Scientist: Let's work through a 73-residue minibinder against a copper-binding protein of the plastocyanin/azurin family from Rhodobacterales. The sequence may be one domain of the full protein.
Target: MEPEYLMVQPGDTVKFIAADPGHNAATIAGMIPGDGRKFVGKINEEIEVILTDAGIWGIKCSPHYTMGMVMLIQVGDTPANEADLPDNLPDAARQRMLDILERRDAES
Starting binder: QAFRDPDGEEYDEEQADLYLKSFFAAMGYPAESLEEMKKAFKMLNLSEDDKKVIKKGLKALEEMQKERKALAQ

Backbone model:
């Protein structure tokens, strides 16, 4: 998924474009901040969501989640860290998120 | 019987079919039917996470197809 780490502010709209077939965008259980509402896009559907709750949102492509097709969205000023990752992530998804954090840190 | 992904989200027959087709295409073994999907599942050396979700998905899709076929009679 691109970008793999996205920074936005509360109230921003994020658009998930269906550029290639076989993909969606959905919230990862346990990676929805505060009282944020989960979303599950249909496969092949372009969706727009408004992220009002500050915190770290984990996003997956549902069919490819166990292969590590995930991304992180930082809403607000607090960066994601390893402690934000729930214990029940599939192994490939967890490793991908750790790699995303490492790449983010190398770029800063 | 609904197909549920690892987070417990439910998929109807159309979305379950797309889910499984998309998964197998990404694995390099595209499948257009339930029979081809079952062959791909047996041929691929899937991780334990993949085996768990895909096995359940194949069972659920098969049951939904049988149910739809029965209603058409």
């Amino acid at each position: 998924m691109e970008p793999e780490y996205l920074m936005v502010q509360p109230g921003d709209t994020v658009k998930f474009i269906a550029a290639d077939p076989g993909h969606n965008a959905a919230t990862i259980a346990g990676m929805i901040p505060g009282d944020g509402r989960k979303f599950v896009g249909k496969i092949n559907e372009e969706i727009e969501v408004i992220l009002t709750d500050a915190g770290i949102w984990g996003i997956k492509c549902s069919p490819h989640y166990t292969m590590g097709m995930v991304m992180l969205i930082q809403v607000g000023d607090t960066p994601a860290n390893e402690a934000d990752l729930p214990d029940n992530l599939p192994d490939a998804a967890r490793q991908r998120m750790l790699d995303i954090l490492e790449r983010r840190d190398a770029e800063s | 019987q609904a197909f549920r992904d690892p987070d417990g989200e439910e998929y109807d027959e159309e979305q379950a079919d797309l889910y499984l087709k998309s998964f197998f295409a990404a694995m390099g073994y595209p499948a257009e039917s339930l029979e081809e999907m079952k062959k791909a599942f047996k041929m691929l050396n899937l991780s334990e996470d993949d085996k768990k979700v895909i096995k359940k998905g194949l069972k659920a899709l098969e049951e939904m197809q049988k149910e739809r076929k029965a209603l058409a009679q």
What does the binder sit on?

Colleague: First, a caution: every structure and binding effect we discuss is computed from structure-based predictions, and none is measured. In the model, the target offers three lysines, Lys38, Lys42 and Lys60, beside a less polar surface that includes Ile43, Pro63, Tyr65, Met67 and Pro90. The binder brings an acidic loop (Asp5, Asp7, Glu9), then helix 1, which carries Gln15, Leu18, Tyr19, Ser22 and Phe23. Asp49 and Asp50, in helix 3, reach the target around Thr66 and Asp91.

Scientist: Start with helix 1. The binder's Tyr19 packs on the target's Ser62 and Pro63 and hydrogen-bonds to the backbone of Ser62. Is Tyr19 to Asp tolerated without loss of affinity?

Colleague: No, the predicted loss is large, and the starting design remains the working design. The model no longer settles on a way for the two proteins to dock, so Asp19 has no contacts to report. Probably a small, charged side chain cannot replace an aromatic ring against proline.

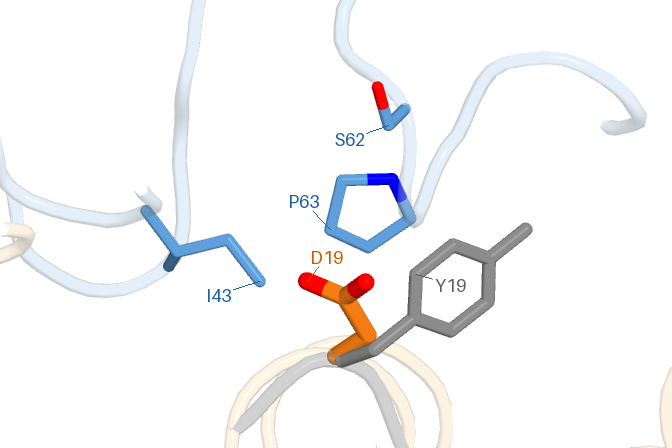
Tyr19 to Asp, with the old side chain in gray, the new one in orange and the target's Ile43, Ser62 and Pro63 in blue; the variant is laid onto the earlier design's pose. Throughout, dashed lines are the polar contacts of just the one model drawn; the text goes by what most predictions agree on, which may be fewer bonds.

Scientist: Next, a pair. The binder's Tyr11 hydrogen-bonds to the target's Ser62, and its Phe23 packs on Met67. Does binding get worse or better with the Tyr11 to Leu and Phe23 to Tyr variant?

Colleague: Most likely neither, so the working design stays as it is. Leu11 makes no lasting contact, while Tyr23 still packs on the target's Met67, as one aromatic ring replacing another plausibly would. Elsewhere, the binder's Asp5 picks up a hydrogen bond to Ser62, but Glu9 loses its salt bridge with Lys38. The gains and losses may offset each other.

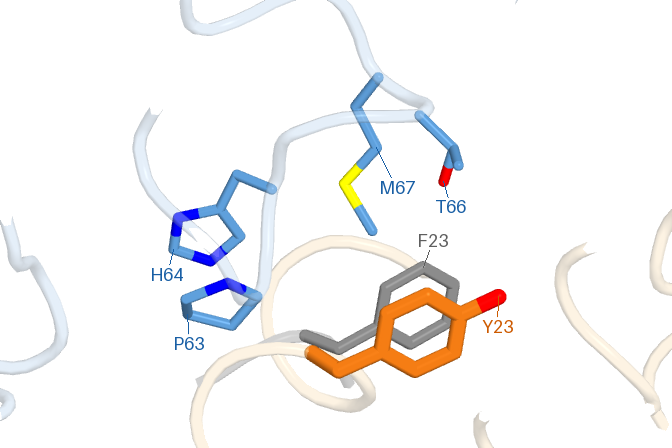
Phe23 to Tyr, shown with the target's Pro63, His64, Thr66 and Met67.

Scientist: What do Leu18 to Tyr and Tyr19 to Ser together do to the binder's affinity? Leu18 packs on the target's Ile43, and Tyr19 has the Ser62 and Pro63 contacts you described.

Colleague: They lower it severely, according to the predictions, and neither is kept. No reliable docked arrangement emerges. Serine is much smaller than tyrosine, which may cost the packing at position 19, but the pair doesn't show how much Tyr18 contributes.

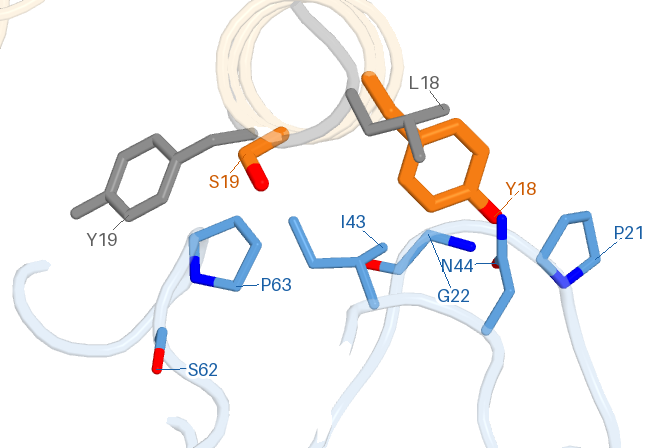
Tyr19 to Ser and Leu18 to Tyr, laid onto the earlier design's pose, with the target's Pro21, Gly22, Ile43, Asn44, Ser62 and Pro63.

Scientist: Now Pro6 to Tyr with Ser22 to Ala. The binder's Pro6 packs on the target's Tyr65. Ser22 packs on Gly22 and Pro63, its side chain hydrogen-bonds to the backbone of Gly22, and its own backbone hydrogen-bonds to His64. Is this variant likely to gain or lose affinity?

Colleague: Likely to gain affinity, by a plain margin in the predictions. Both substitutions are carried forward. Tyr6 packs on the target's Thr66 as well as Tyr65, probably because it offers a larger, aromatic surface. Ala22 gives up the side-chain hydrogen bond but keeps the packing and the backbone one. Tyr19 also gains packing on Ile43, while Asp49 loses its contacts with Thr66, Pro90 and Asp91. The gain belongs to the pair, since neither change is tested alone.

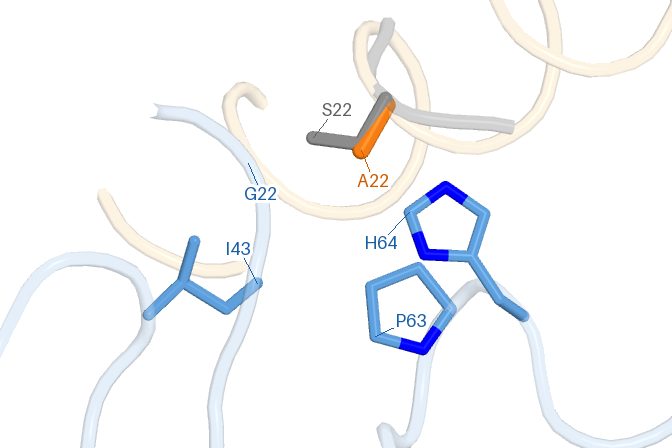
Ser22 to Ala, with the target's Gly22, Ile43, Pro63 and His64.

Scientist: Is Asp7 to Ser plus Tyr19 to Leu tolerated without loss of affinity? In the working design, Asp7 forms a salt bridge with the target's Lys60, and it packs on Ala29 and hydrogen-bonds to that residue's backbone. Tyr19 touches Ile43, Ser62 and Pro63.

Colleague: No, a large loss is predicted, and both substitutions are dropped. The binder no longer finds a dependable place on the target. Serine has no charge to offer Lys60, which may be part of the reason, though Leu19 could be just as responsible.

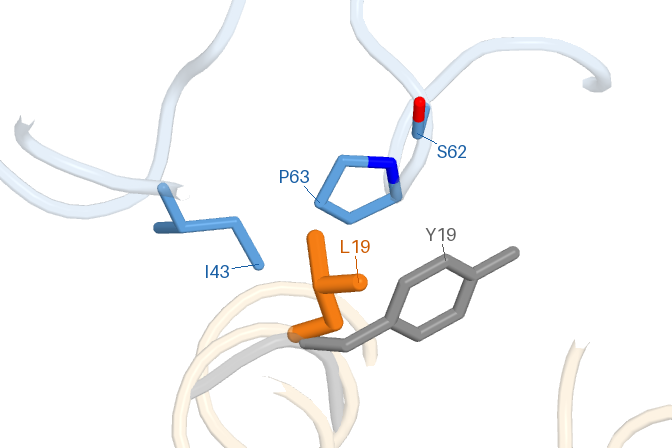
Tyr19 to Leu, laid onto the earlier design's pose, with the target's Ile43, Ser62 and Pro63.

Scientist: The binder's Glu9 forms a salt bridge with Lys38 and packs on Val40. Gln15 packs on Lys42 and Ile43 and hydrogen-bonds to the backbone of Ile43. Does the Glu9 to Gln and Gln15 to Ile variant bind better or worse?

Colleague: Much worse, most likely, so the working design is unchanged. The predicted interface falls apart. Gln9 is neutral and cannot form a salt bridge, and Ile15 has no polar group for a hydrogen bond. Either loss could matter, and the pair leaves them entangled.

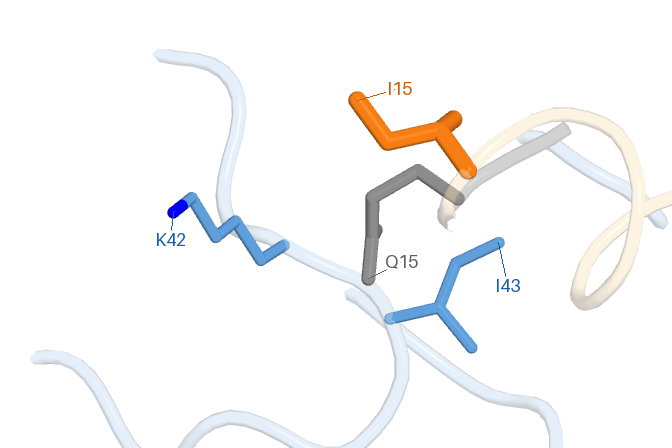
Gln15 to Ile, laid onto the earlier design's pose, with the target's Lys42 and Ile43.

Scientist: Then take position 15 alone. What does Gln15 to Glu do to affinity, given those same contacts with Lys42 and Ile43?

Colleague: It is predicted to lower it a great deal, and Gln15 stays. The model gives no trustworthy pose. That is surprising, because a negative charge near the target's Lys42 might be expected to help. The contacts don't explain the result.

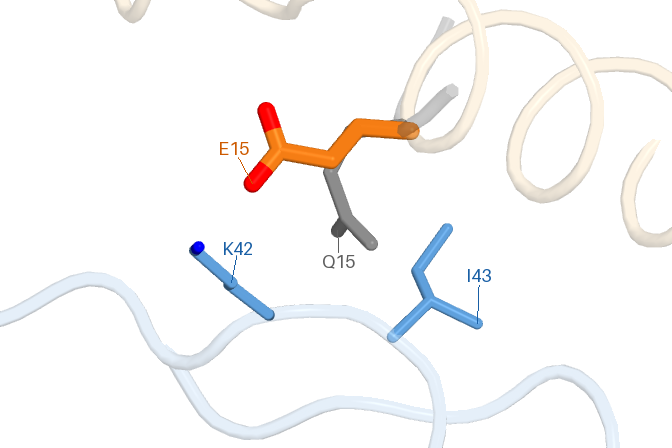
Gln15 to Glu, with the target's Lys42 and Ile43.

Scientist: Consider Asp7 to Gln with Leu18 to Lys. Asp7 holds Lys60 and Ala29 on the target, and Leu18 packs on Ile43. Is the variant likely to gain or lose affinity?

Colleague: Likely to lose affinity, and heavily, by these predictions. Neither substitution is adopted, and again no binding arrangement holds up. Gln7 lacks the charge for a salt bridge with Lys60, a plausible contributor, but Lys18 changes a greasy contact at the same time.

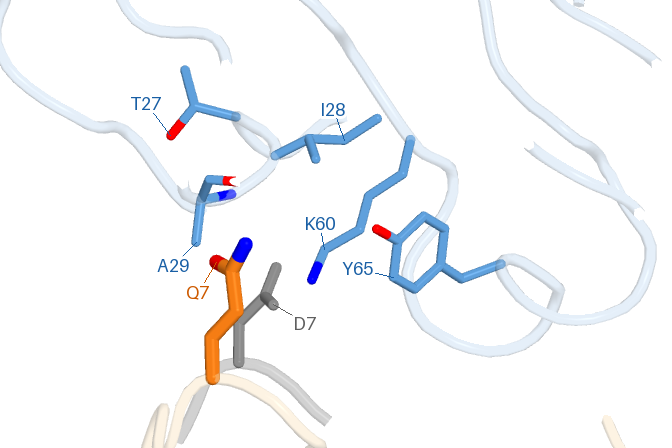
Asp7 to Gln, laid onto the earlier design's pose, with the target's Thr27, Ile28, Ala29, Lys60 and Tyr65.

Scientist: Is Glu9 to Gln with Ala22 to Pro tolerated without loss? Glu9 still pairs with the target's Lys38 and packs on Val40. Ala22 packs on Gly22 and Pro63, and its backbone hydrogen-bonds to His64.

Colleague: No, affinity is expected to drop sharply, and the working design keeps Glu9 and Ala22. The docked complex isn't recovered with any confidence. Proline generally fits poorly inside a helix, so it may disturb helix 1, though losing the charge at position 9 could contribute too.

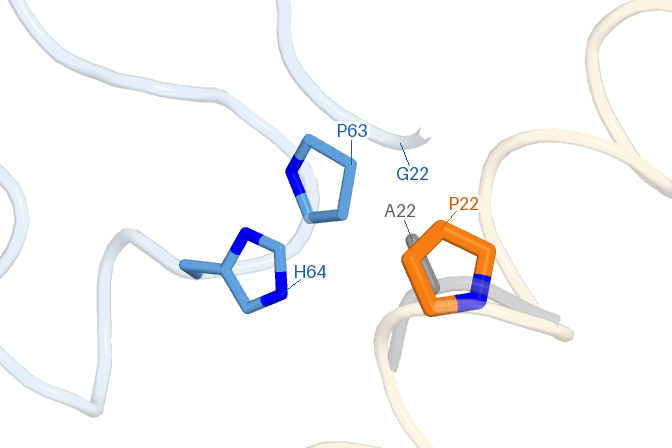
Ala22 to Pro, with the target's Gly22, Pro63 and His64.

Scientist: With Tyr19 to Trp and Ala22 to Ser, does binding get better or worse? Tyr19 packs on Ile43, Ser62 and Pro63 and hydrogen-bonds to the Ser62 backbone, while Ala22 has the contacts you just heard.

Colleague: Most likely neither, so Tyr19 and Ala22 remain. Trp19 keeps all the packing but not the hydrogen bond. Ser22 adds a side-chain hydrogen bond to the backbone of the target's Gly22 and keeps the rest. Some contacts from Tyr6, Asp7 and Asp50 disappear. Another large aromatic ring probably preserves what matters most at position 19.

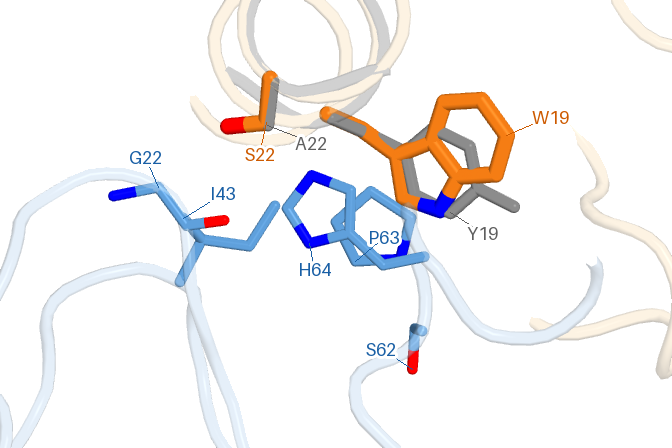
Ala22 to Ser and Tyr19 to Trp, with the target's Gly22, Ile43, Ser62, Pro63 and His64.

Scientist: Back to the loop. Tyr11 hydrogen-bonds to the target's Ser62. What does Tyr11 to Ala do to affinity?

Colleague: It lowers it greatly, as far as the model can tell, so Tyr11 is retained. No convincing pose remains. Leucine at this position, paired with Tyr23 in the starting design, costs little, so the loss of side-chain size may matter more here than the lost hydrogen bond.

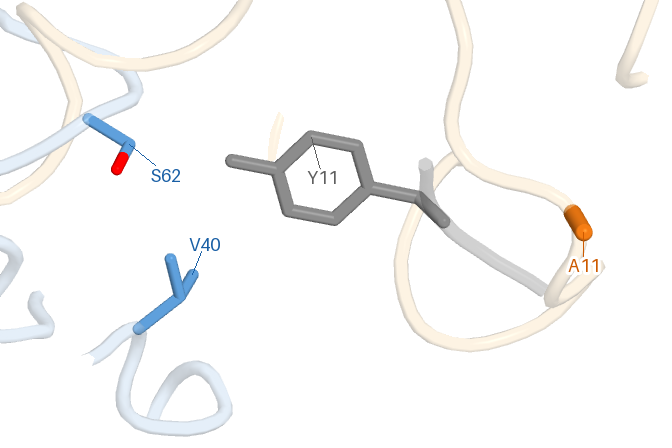
Tyr11 to Ala, laid onto the earlier design's pose, with the target's Val40 and Ser62.

Scientist: Asp5 forms a salt bridge with the target's Lys60, and Leu18 packs on Ile43. Is the Asp5 to Val and Leu18 to Glu variant likely to gain or lose affinity?

Colleague: Likely to lose affinity, by a plain predicted margin, so both original residues stay. The binder docks differently: Val5 packs on the target's Phe39, and Glu18 forms a salt bridge with Lys42 but sits near Glu45, which has the same charge. That repulsion may offset some of the benefit, but the changed pose prevents a residue-by-residue verdict.

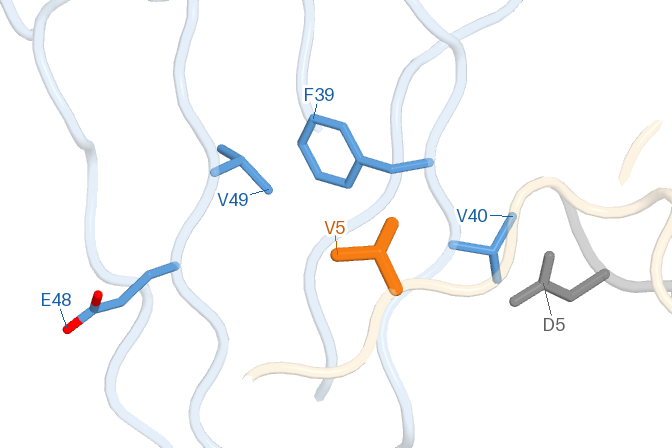
Asp5 to Val, with the old binder laid onto the new pose, and the target's Phe39, Val40, Glu48 and Val49.

Scientist: Two small extensions next, Asp17 to Glu and Asp50 to Glu. Asp17 has no steady contact with the target, and Asp50 hydrogen-bonds to Thr66. Are they tolerated without loss?

Colleague: Yes, and affinity is even predicted to improve plainly, so both join the working design. Glu17 still touches nothing consistently. Glu50 packs on the target's Thr66 instead of hydrogen-bonding, and Tyr6 gains a hydrogen bond to the backbone of Asn88. That new bond may help, but the credit can't be divided between the two substitutions.

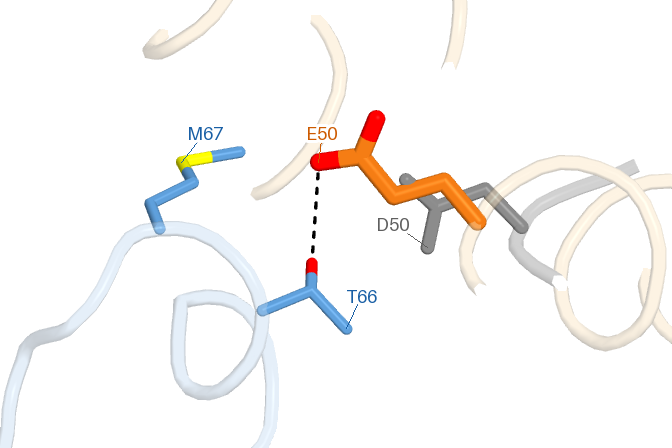
Asp50 to Glu, with the target's Thr66 and Met67.

Scientist: In this new background, Gln15 packs on Lys42 and hydrogen-bonds to the backbone of Ile43. Does binding get better or worse with Gln15 to Glu this time?

Colleague: Worse, most likely, and plainly so. Gln15 is kept. This time the pose survives and Glu15 repeats both of glutamine's contacts, so they don't account for the drop. Tyr6 loses its hydrogen bond to Asn88 and its packing on the target's Pro90, but why a change at position 15 would do that is unclear.

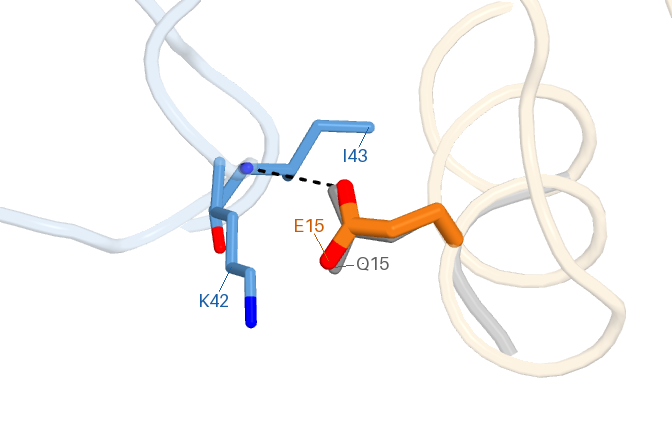
Gln15 to Glu in the newer working design, with the target's Lys42 and Ile43.

Scientist: What about Gln15 to Tyr, starting from the same contacts? What does it do to affinity?

Colleague: It is predicted to lower it by a large margin, so glutamine stays again. Tyr15 packs on Lys42 and Ile43 and hydrogen-bonds to the target's Asn24, yet Tyr11 loses its bond to Ser62. The bulkier ring may be hard to accommodate without disturbing its surroundings.

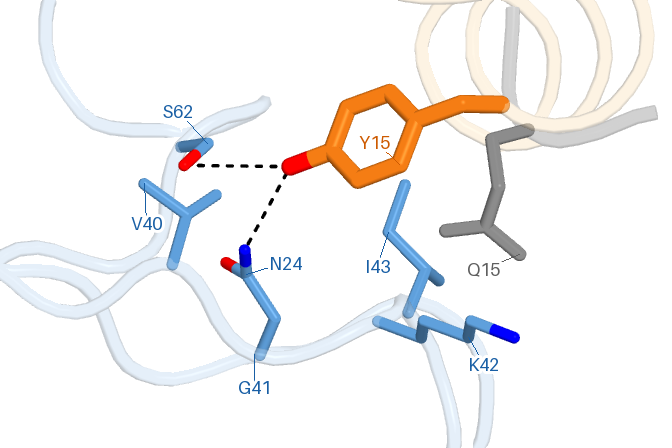
Gln15 to Tyr, with the target's Asn24, Val40, Gly41, Lys42, Ile43 and Ser62.

Scientist: Tyr6 now packs on the target's Tyr65 and Pro90 and hydrogen-bonds to the backbone of Asn88. Phe23 packs on Met67. Is Tyr6 to Arg with Phe23 to Leu likely to gain or lose affinity?

Colleague: Likely to lose affinity, to a plain degree in the predictions. Neither is carried forward. Arg6 reproduces all of those tyrosine contacts. Leu23 makes only faint contact with Pro63, His64 and Met67, and Glu9 stops packing on Lys38. Losing the aromatic ring at position 23 is the likelier weakness, though the pair doesn't prove it.

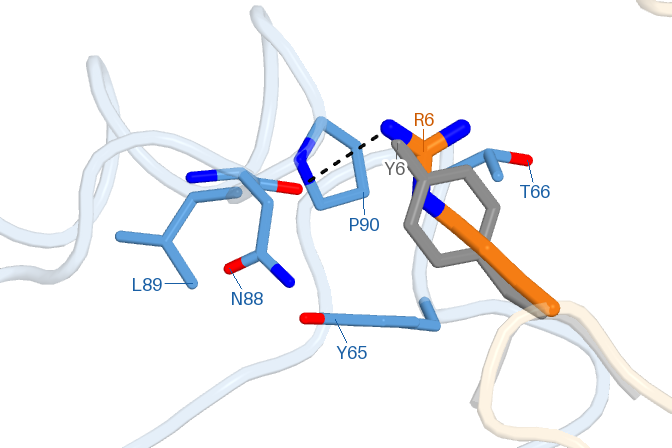
Tyr6 to Arg, with the target's Tyr65, Thr66, Asn88, Leu89 and Pro90.

Scientist: Return to position 50, where Glu50 packs on Thr66. Is Glu50 to Ser tolerated without loss of affinity?

Colleague: Yes, and affinity is predicted to improve by a large margin. Ser50 enters the working design. It hydrogen-bonds to the target's Thr66, and its short, neutral side chain may suit this spot better than an acid. The original Asp50 made that hydrogen bond too, so the bond alone doesn't explain so large a gain.

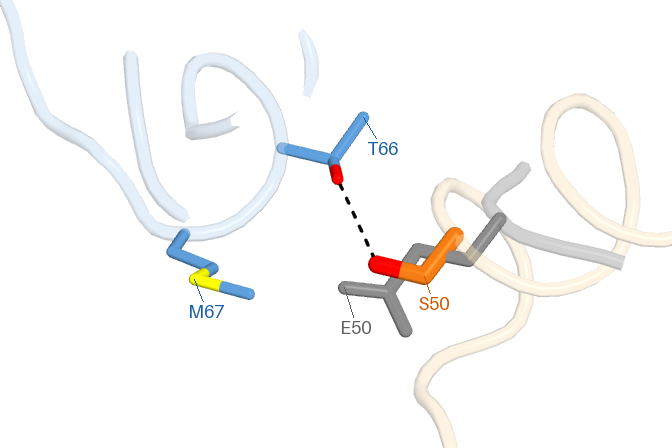
Glu50 to Ser, with the target's Thr66 and Met67.

Scientist: Now Asp7 to Trp with Asp49 to Met. Asp7 holds Lys60 and Ala29. Asp49 packs on Thr66 and Pro90 and hydrogen-bonds to the backbone of Asp91, although it also lies near that residue's like charge. Does binding get better or worse?

Colleague: Far worse, most likely, and both aspartates stay. The model finds no firm docking solution. Trp7 cannot form a salt bridge with Lys60, and Met49 cannot hydrogen-bond through its side chain as aspartate does. Either could contribute.

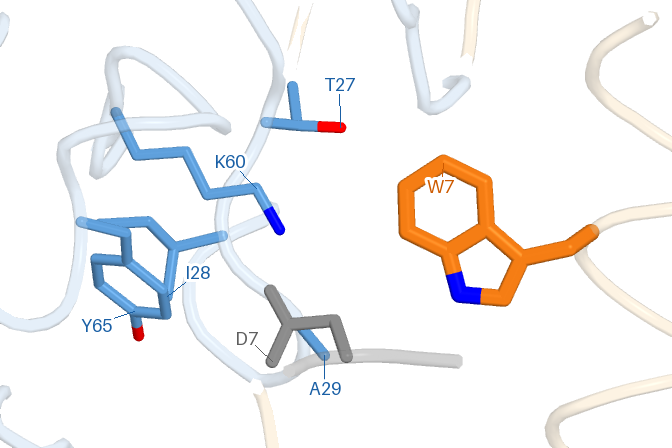
Asp7 to Trp, laid onto the earlier design's pose, with the target's Thr27, Ile28, Ala29, Lys60 and Tyr65.

Scientist: Which design comes out on top?

Colleague: The working design with Ser50. It differs from the start by Pro6 to Tyr, Ser22 to Ala, Asp17 to Glu and Asp50 to Ser. It is predicted to bind far better than the start, with a confidently modelled interface.
Final binder: QAFRDYDGEEYDEEQAELYLKAFFAAMGYPAESLEEMKKAFKMLNLSEDSKKVIKKGLKALEEMQKERKALAQ

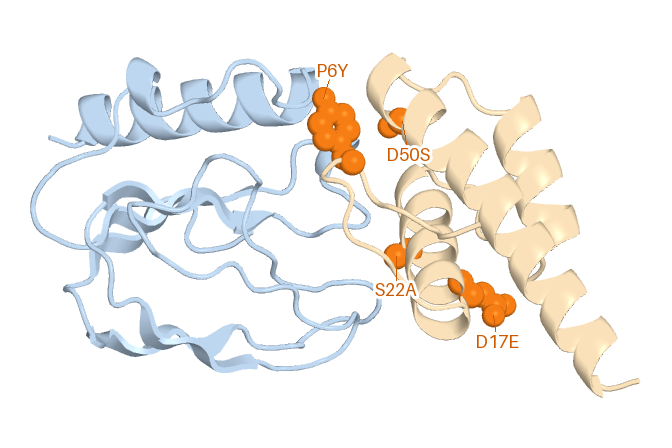
The whole final complex, with the target in pale blue, the binder in pale orange and the side chains that differ from the start as orange spheres.

Scientist: So what does this target want from a binder?

Colleague: The predictions favor acids facing the lysines: Asp5 and Asp7 toward Lys60, and Glu9 toward Lys38. Every replacement tried there scores worse, but always alongside another substitution, so the evidence is suggestive. On helix 1, they favor a large aromatic at position 19, where Tyr and Trp hold up while Asp, Ser and Leu appear only in failing variants. Position 23 also seems to want an aromatic ring against Met67.

Keep Gln15: Glu fails alone in two backgrounds, Tyr fails alone, and Ile fails in a pair. Leu18 is best left to pack on Ile43, though its replacements are never isolated. Position 22 accepts small residues, Ala or Ser, while Pro is a risk. Position 11 does poorly with Ala, though Leu gets by in one pair.

Near Thr66, a short, neutral Ser at position 50 is the best-supported single change, clearly preferred over Glu. Tyr6 is a good partner for Tyr65 and Pro90, though its share of the gain is unproven. Keep Asp49 too, with less certainty. Above all, avoid trading away the loop's charges or the aromatic ring at position 19, and don't assume that a preserved contact means preserved affinity: Glu15 keeps its contacts and is still predicted to bind worse.